Researcher: The target is an NAD(P)H-dependent oxidoreductase from Actinomycetes.

Target sequence: MTTLGYIVGSLSRDSINRRLAQALVAAAPTGCEFVEIPIVGLPQYNPDHDHMYPPAAARLKALIETVDGVVVVTPEYNRTFPGALKNAIDFASRPWGETSWTGKPVALLGTGLNSAGTAVAQSHLRSVLTYCGAQVLGLPETCVPWSEDLFDADGRPSATLSDQLTSFLVATLAHTRRYAA

Starting minibinder: MIEILSAKLLAADEEEAVYKFLVRFDGNIVKNVAAVQDSDGNWEVLGYSGDPLDKEQVEDYLDEHMR

Modelled complex:
Amino acid sequence: MTTLGYIVGSLSRDSINRRLAQALVAAAPTGCEFVEIPIVGLPQYNPDHDHMYPPAAARLKALIETVDGVVVVTPEYNRTFPGALKNAIDFASRPWGETSWTGKPVALLGTGLNSAGTAVAQSHLRSVLTYCGAQVLGLPETCVPWSEDLFDADGRPSATLSDQLTSFLVATLAHTRRYAA
Amino acid sequence: MIEILSAKLLAADEEEAVYKFLVRFDGNIVKNVAAVQDSDGNWEVLGYSGDPLDKEQVEDYLDEHMR
């Protein structure tokens, strides 16, 4: 059994990246389970908190540390990933010497309104998470340009999206199992 | 059969306490388990890698022995 944590980088309840994350979870094969790692409710990171972490940040760190791998599902806001997602990464990287990211297998996907499908946000995340010590999956890059055709009237993913999510999961599980202790 | 090898309180307020446990399972399998105790003393396992039945065993053990 492989447990993947997933982080939805948007706080919006109607986010297209939450829809993408839900479709990913529904595509989980036998031997894979998902658990959400919420980032909603985190205060703004401040190093004055390093000696007395709020419970929401402790939950975040504990989830990252106990799952086998982490999937980050991100929109692209202003040519990068959202500030709320960066805030969560910062909390999980601290207190100093106690980062939750060291050696953690990570995979990225996202959907966005332009044809790049969050590619710039993912490039920036890759740099940040690699610096924090995570083992970020290099290929395939799963950047999904958003369109109304991604989901049908019943909310099911298109055949093309389903194939992308399956390919993403195969690569993510292989990456995670290689580096999970 | 499970055994709690160590416990670390990570954070607490009036509503909850967040812990990381080191747990030994049958066959000398040792794993970190994240769990939260609410203000009524009830436990929920948050992060878990492994068999879903092991998650339930840890929650039952904590509810019975760590209130």

Modeller: Every structure and every effect on binding here comes from prediction, so each is presumably a reasonable guess, but none is a measurement.

Researcher: What does A11I do, in the binder's first strand?

Modeller: It is predicted to be damaging. Binder Ala11 rests against target Pro55, and with isoleucine there the binder has no reliable placement on the target. A methyl group needs little room, so I infer that the bulkier, branched side chain crowds this spot. The starting design remains the incumbent, meaning the best design so far.

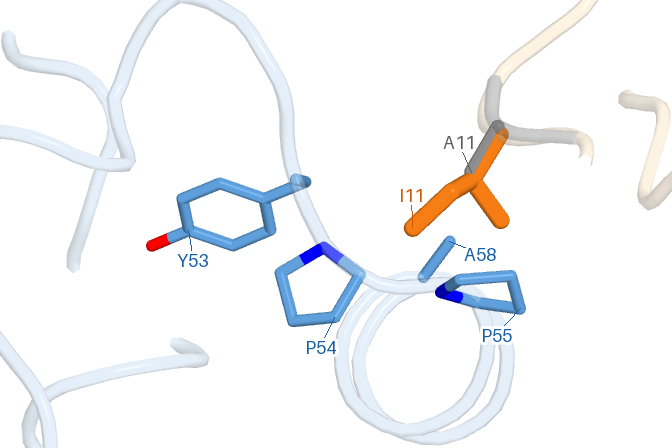
A11I, laid onto the earlier design's pose, is shown near target Tyr53, Pro54, Pro55 and Ala58, with the old side chain gray, the new one orange and the target's residues blue. Throughout, dashed lines are the polar contacts of just the one model drawn; the text goes by what most predictions agree on, which may be fewer bonds.

Researcher: What about L46V, in a binder loop?

Modeller: Predicted affinity is higher, and this variant becomes the incumbent. Binder Leu46 lies against target Arg59 and Leu63, whereas the shorter valine only grazes those residues and Val35. The neighbouring binder residues rearrange: Tyr48 gains a hydrogen bond to target Glu33, packing against Val35 and a backbone hydrogen bond to Thr66. In exchange, the hydrogen bonds from binder Gly47, Tyr48 and Ser49 to target Thr66, Thr3 and Asp68, respectively, disappear. The benefit may come from letting the loop settle differently, since valine itself contributes little contact.

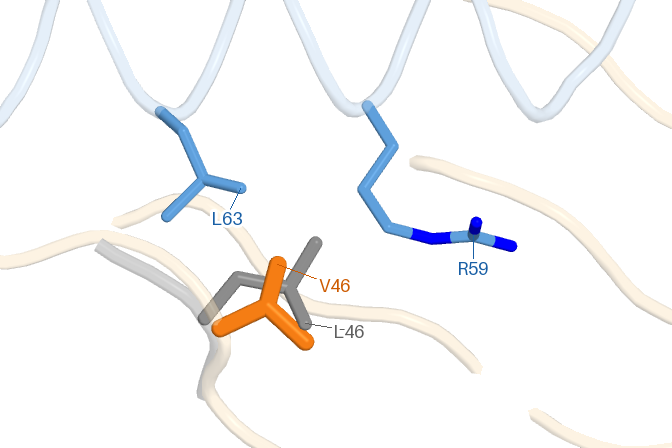
L46V is shown beside target Arg59 and Leu63.

Researcher: And S49A, further along that loop?

Modeller: That replacement is predicted to be damaging, so Ser49 stays. The binder's serine only brushes target Thr3, Thr66 and Asp68, and alanine sits just as lightly near Thr3, Glu33, Phe34 and Val35. The losses are elsewhere: binder Tyr48 gives up its hold on target Glu33 and Val35, and binder Ala11 leaves target Pro55. The cost seems to lie in disturbing this particular arrangement, more than in any bond made by the hydroxyl.

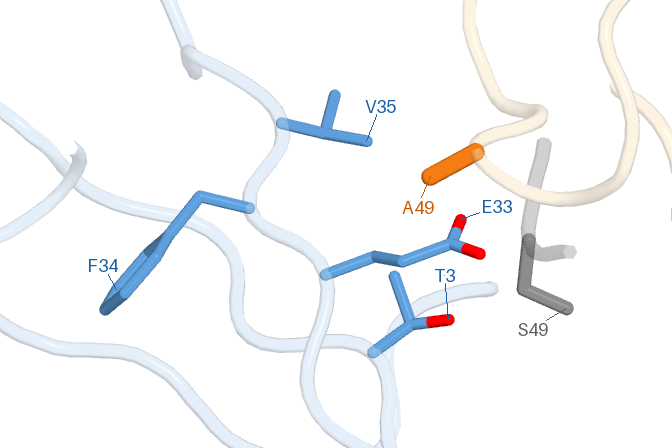
S49A is shown near target Thr3, Glu33, Phe34 and Val35, with the old binder laid onto the new pose.

Researcher: How does L10Y fare, in the first strand?

Modeller: Predicted affinity is lower, and the incumbent stands. Binder Leu10 just reaches target Ala58 and Ala62. Tyrosine covers both, extends to Lys61 and Glu65, and hydrogen bonds to Glu65. However, the whole binder shifts. Its Lys20 and Asn32 come against target Thr66 and its Gly50 backbone bonds to target Glu33, while its Ala11 loses target Pro55 and its Tyr48 loses target Glu33 and Val35. Accommodating the rigid ring apparently costs more than the new contacts return.

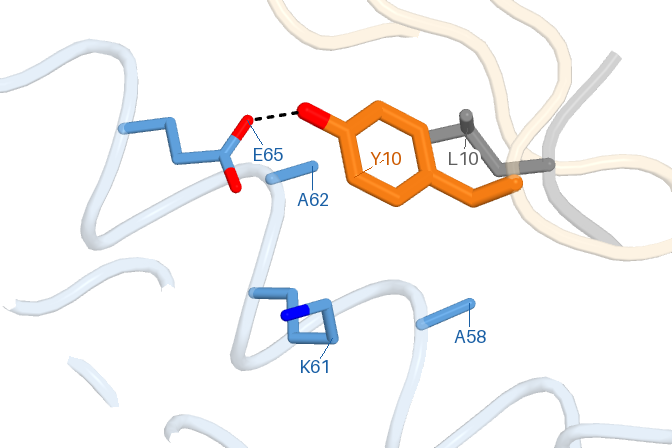
L10Y is shown with target Ala58, Lys61, Ala62 and Glu65.

Researcher: What happens with A11G?

Modeller: Glycine is predicted to be advantageous and is carried forward. The packing of binder Ala11 on target Pro55 gives way to faint contact with Met52, Tyr53 and Ala58, and the binder repositions. Its first strand now engages more broadly: Lys8 forms a salt bridge with target Glu98, Leu9 meets target Met52, and Leu10 settles on target Ala58. Binder Tyr48 loses its contacts with target Glu33, Val35 and Thr66. Taken with the isoleucine result, this suggests that removing the side chain lets the strand lie closer to the target.

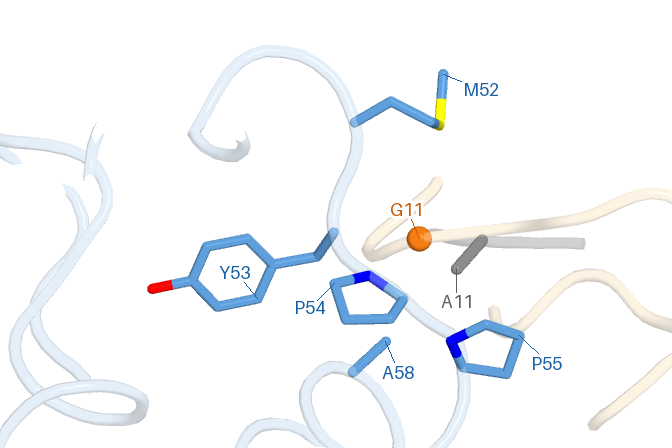
A11G is shown near target Met52, Tyr53, Pro54, Pro55 and Ala58.

Researcher: What is the effect of A34V, in the third strand?

Modeller: Predicted affinity is much lower, so Ala34 is kept. Either residue at binder position 34 packs against target Ala62, but with valine, binder Lys8 loses its salt bridge to target Glu98 and binder Leu10 comes off target Ala58. Two alanines facing each other allow a very close approach. Valine's extra methyl groups probably prop the binder's sheet away from the target's helical face.

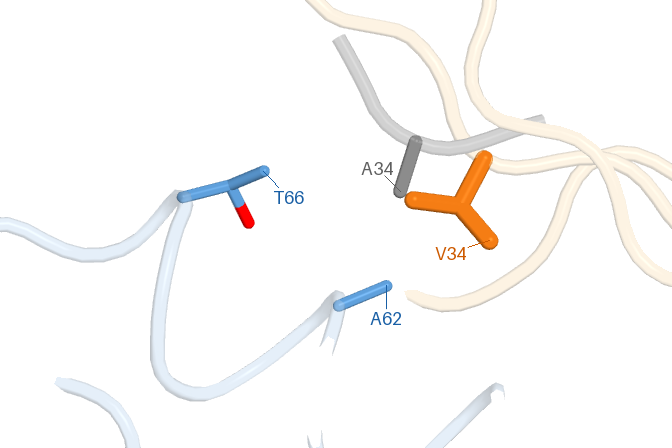
A34V is shown beside target Ala62 and Thr66.

Researcher: And V18S, in the second strand?

Modeller: Serine is predicted to be severely damaging, and the incumbent is unchanged. Binder Val18 nestles among target Pro55, Ala58 and Arg59, and with serine no dependable binding arrangement emerges. Proline, alanine and the hydrocarbon stem of arginine offer a largely nonpolar surface. A small hydroxyl-bearing side chain would cover it poorly, and serine also favors a strand less than valine does. Either effect could contribute.

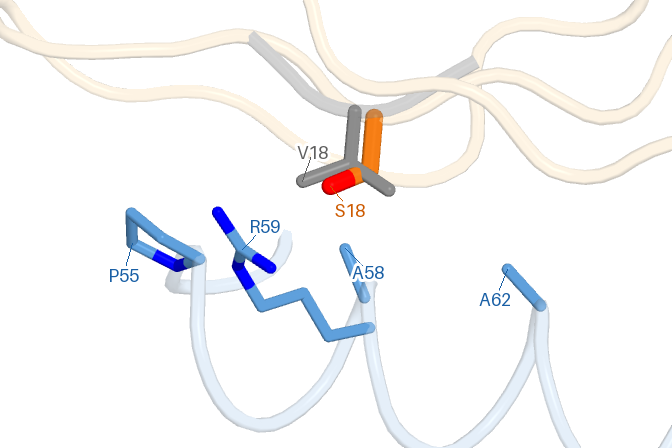
V18S is shown with target Pro55, Ala58, Arg59 and Ala62.

Researcher: What does L10M give?

Modeller: It gives higher predicted affinity and a new incumbent. Binder Leu10 by now packs on target Ala58 and Ala62. Methionine keeps both and also reaches Lys61, while binder Asn32 gains contact with target Thr66. A slender, flexible side chain can plausibly follow the helix surface without the displacement seen with tyrosine, although tyrosine was assessed before Gly11 was in place.

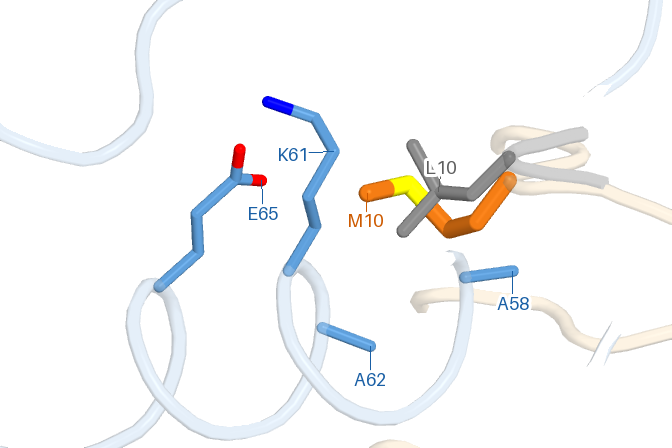
L10M is shown with target Ala58, Lys61, Ala62 and Glu65.

Researcher: What if G11L, V33P and Y48N are made together?

Modeller: The combination is predicted to be highly damaging and is dropped. In the incumbent, all three make only glancing contact: binder Gly11 with target Met52, Tyr53 and Ala58, binder Val33 with target Thr66, and binder Tyr48 with target Val35. The variant has no trustworthy pose. Leucine puts bulk where isoleucine fared badly, proline removes a backbone hydrogen bond donor from a strand, and asparagine replaces an aromatic ring. The blame cannot be assigned to any one of them.

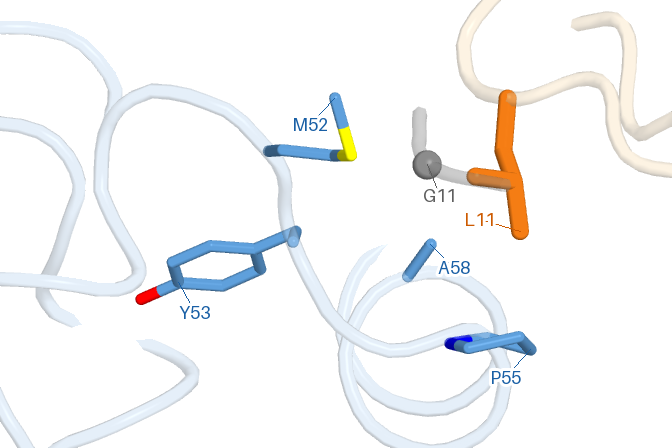
G11L is shown near target Met52, Tyr53, Pro55 and Ala58.

Researcher: How does S49A behave in the present incumbent?

Modeller: Here it is predicted to be tolerated, with about the same affinity, and it is not adopted. Binder Ser49 now both touches and hydrogen bonds to target Glu33. Alanine keeps the packing and loses the bond, which therefore seems to be worth little. The earlier penalty came with the loss of binder Tyr48's contacts, and those are already gone. The same replacement can act differently once its surroundings change.

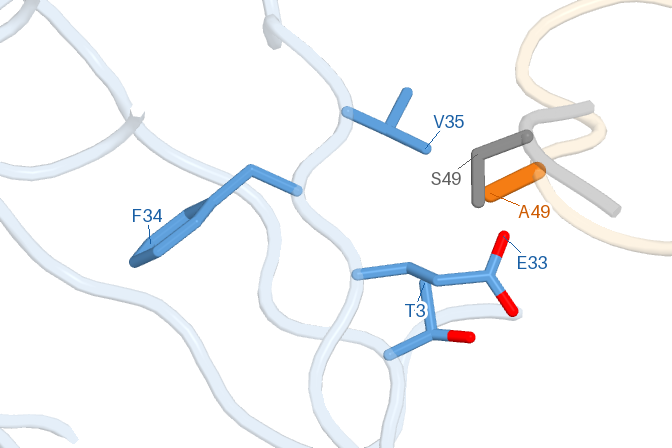
S49A is shown near target Thr3, Glu33, Phe34 and Val35.

Researcher: What about A12V, in the first strand?

Modeller: Predicted affinity is lower, so Ala12 remains. Binder Ala12 makes a backbone-to-backbone hydrogen bond with target Tyr53. Valine preserves that bond and adds packing against target Met52, so the contacts do not explain the decline. Perhaps a branched side chain fits awkwardly where the two backbones come so close.

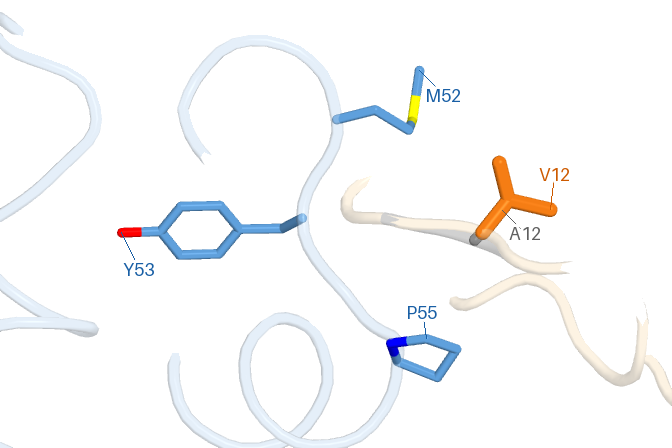
A12V is shown beside target Met52, Tyr53 and Pro55.

Researcher: And the combination of G27S, Y48F and S49A, all in binder loops?

Modeller: Together they are predicted to be advantageous, and all three enter the incumbent. Binder position 27 has no persistent target contact as either glycine or serine. Binder Tyr48 skims target Val35, while phenylalanine has no lasting contact. Binder Ala49 gives up serine's hydrogen bond to target Glu33 but packs against both Glu33 and Thr3. S49A alone made no difference on this background, so the gain presumably needs at least one of the other replacements. The contacts do not reveal which, or why.

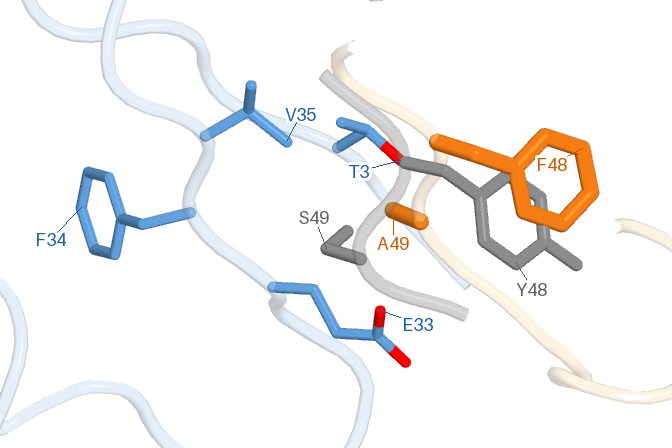
S49A and Y48F are shown near target Thr3, Glu33, Phe34 and Val35.

Researcher: What comes of D13L, N32H and V36A together?

Modeller: Predicted affinity is far lower, and none is retained. The contacts look much the same: binder position 13 still packs on target Pro55, position 32 still packs on target Thr66, and position 36 still just grazes target Arg59. They leave the drop unexplained. Losing a negative charge, introducing a ring or trimming a strand's valine could each matter, but this variant cannot separate them.

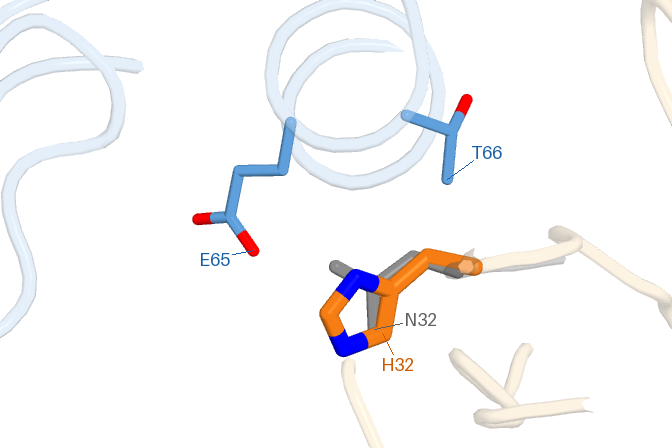
N32H is shown beside target Glu65 and Thr66.

Researcher: Does Y61F, in the binder's helix, change anything?

Modeller: It is predicted to be tolerated, with no real gain, so Tyr61 stays. Neither ring makes sustained contact with the target, and removing the hydroxyl has no evident consequence for the interface.

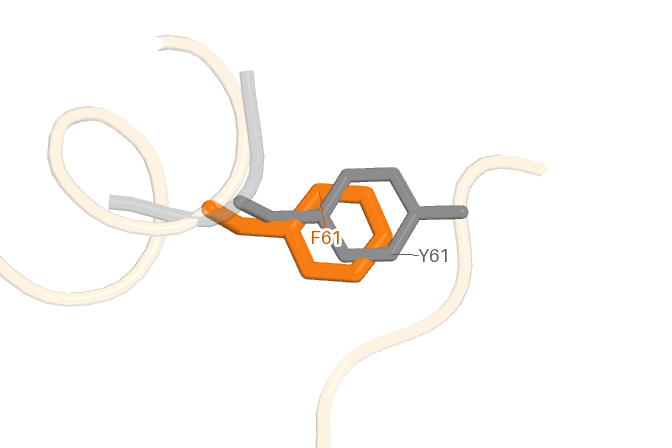
Y61F is shown, with no target residue close enough to be drawn.

Researcher: What about N42D, in the fourth strand?

Modeller: Predicted affinity is essentially unchanged, and the incumbent stands. Aspartate adds a negative charge in a similar shape, but like binder Asn42 it has no regular partner on the target.

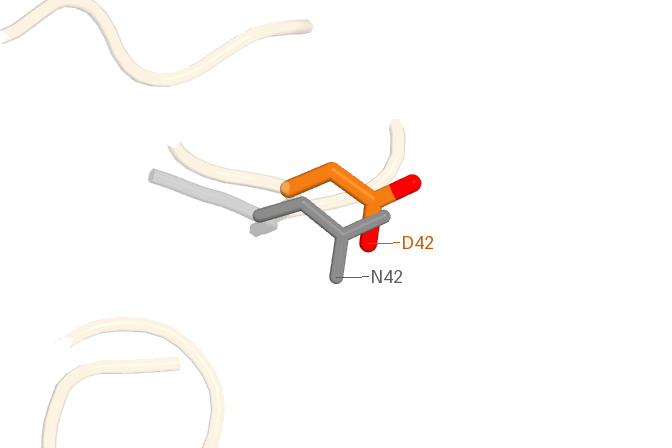
N42D is shown, with no target residue near enough to appear.

Researcher: And D63N, in the helix?

Modeller: Removing that charge is predicted to be neutral, so Asp63 is kept. Binder position 63 makes no stable target contact with either side chain, which fits the lack of effect.

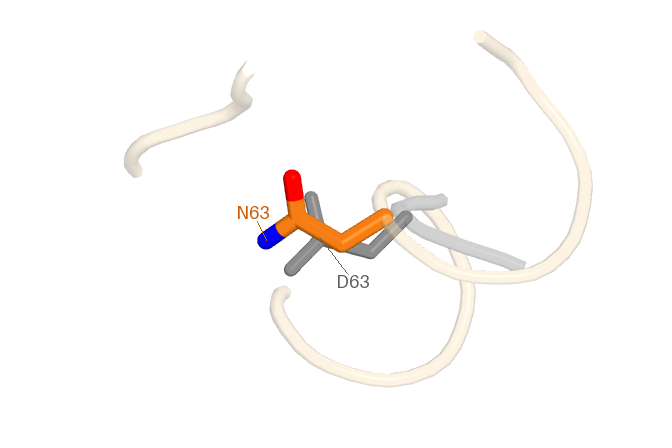
D63N is shown, with no target residue within drawing range.

Researcher: How does A34Y fare?

Modeller: Tyrosine is predicted to be damaging and is not carried forward. It keeps binder Ala34's contact with target Ala62 and adds packing and a hydrogen bond with Glu65. Meanwhile, binder Met10 loses target Ala58 and Ala62, and binder Asn32 loses target Thr66. As with valine, a larger residue here seems to dislodge its neighbours. The penalty is milder than valine's, perhaps because the new bond partly compensates, though the backgrounds differ.

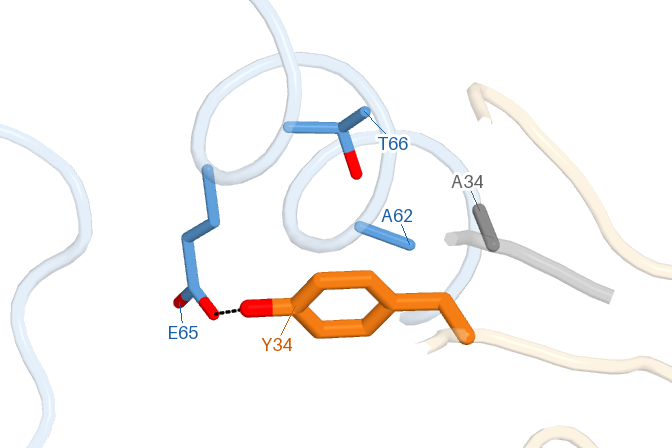
A34Y is shown with target Ala62, Glu65 and Thr66.

Researcher: What does E56Q do, in the binder's helix?

Modeller: It is predicted to be tolerated but brings no improvement, so Glu56 remains. Neither the binder's glutamate nor its uncharged counterpart engages the target consistently.

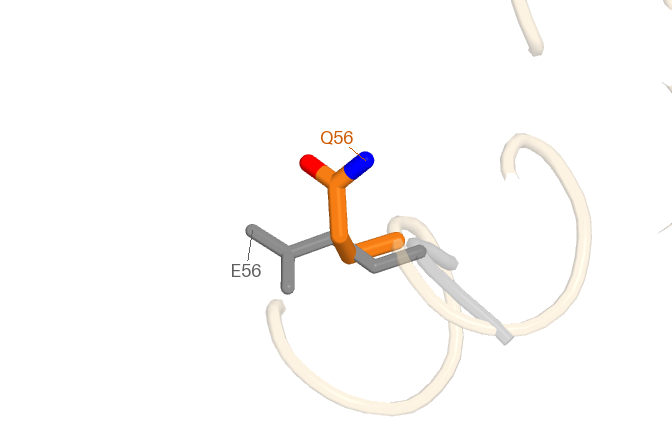
E56Q is shown, with no target residue close enough to be included.

Researcher: Which design is best overall?

Modeller: It is the one carrying L10M, A11G, G27S, L46V, Y48F and S49A. Its predicted affinity is far higher than the starting design's, and its interface is modelled with confidence.

Final sequence: MIEILSAKLMGADEEEAVYKFLVRFDSNIVKNVAAVQDSDGNWEVVGFAGDPLDKEQVEDYLDEHMR

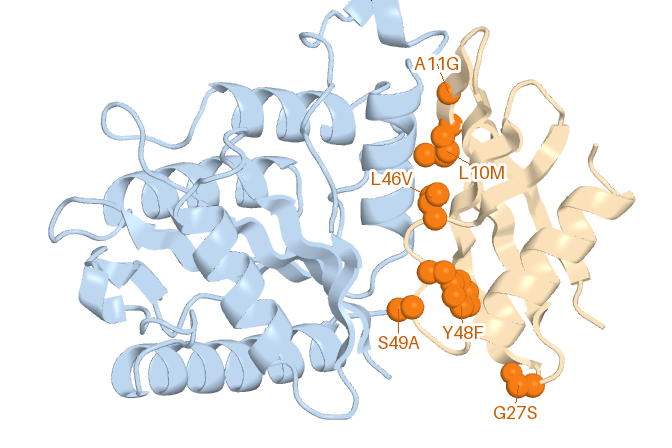
The whole final complex is shown with the target pale blue, the binder pale orange and the side chains that differ from the start as orange spheres.

Researcher: What does this target want from a binder?

Modeller: The predictions favor a sheet lying close against the target's helical face around Pro55, Ala58 and Ala62. On the binder, that means nonpolar Val18 over target Pro55 and Ala58, and flexible Met10 across target Ala58, Lys61 and Ala62. It also means very small residues at the tight spots: Gly11, Ala34 opposite target Ala62, and Ala12, whose backbone bonds to target Tyr53. In the binder's loop, valine is favored over leucine at position 46, while the preference at position 49 depends on context.

Around this centre, binder Lys8, Glu16 and Lys20 form modelled salt bridges with target Glu98, Arg59 and Glu65, respectively. Binder Leu9, Asp13 and Asn32 pack on target Met52, Pro55 and Thr66, and the binder's Gly50 backbone bonds to target Glu33. None of these binder residues is varied alone, so their individual worth is uncertain.

The predictions argue against added bulk at binder positions 11, 12 and 34, serine at 18, and tyrosine at 10 or 34, even though it gains a hydrogen bond. Conservative replacements away from the interface make little difference. Above all, they favor side chains that fit while letting their neighbours stay against the target.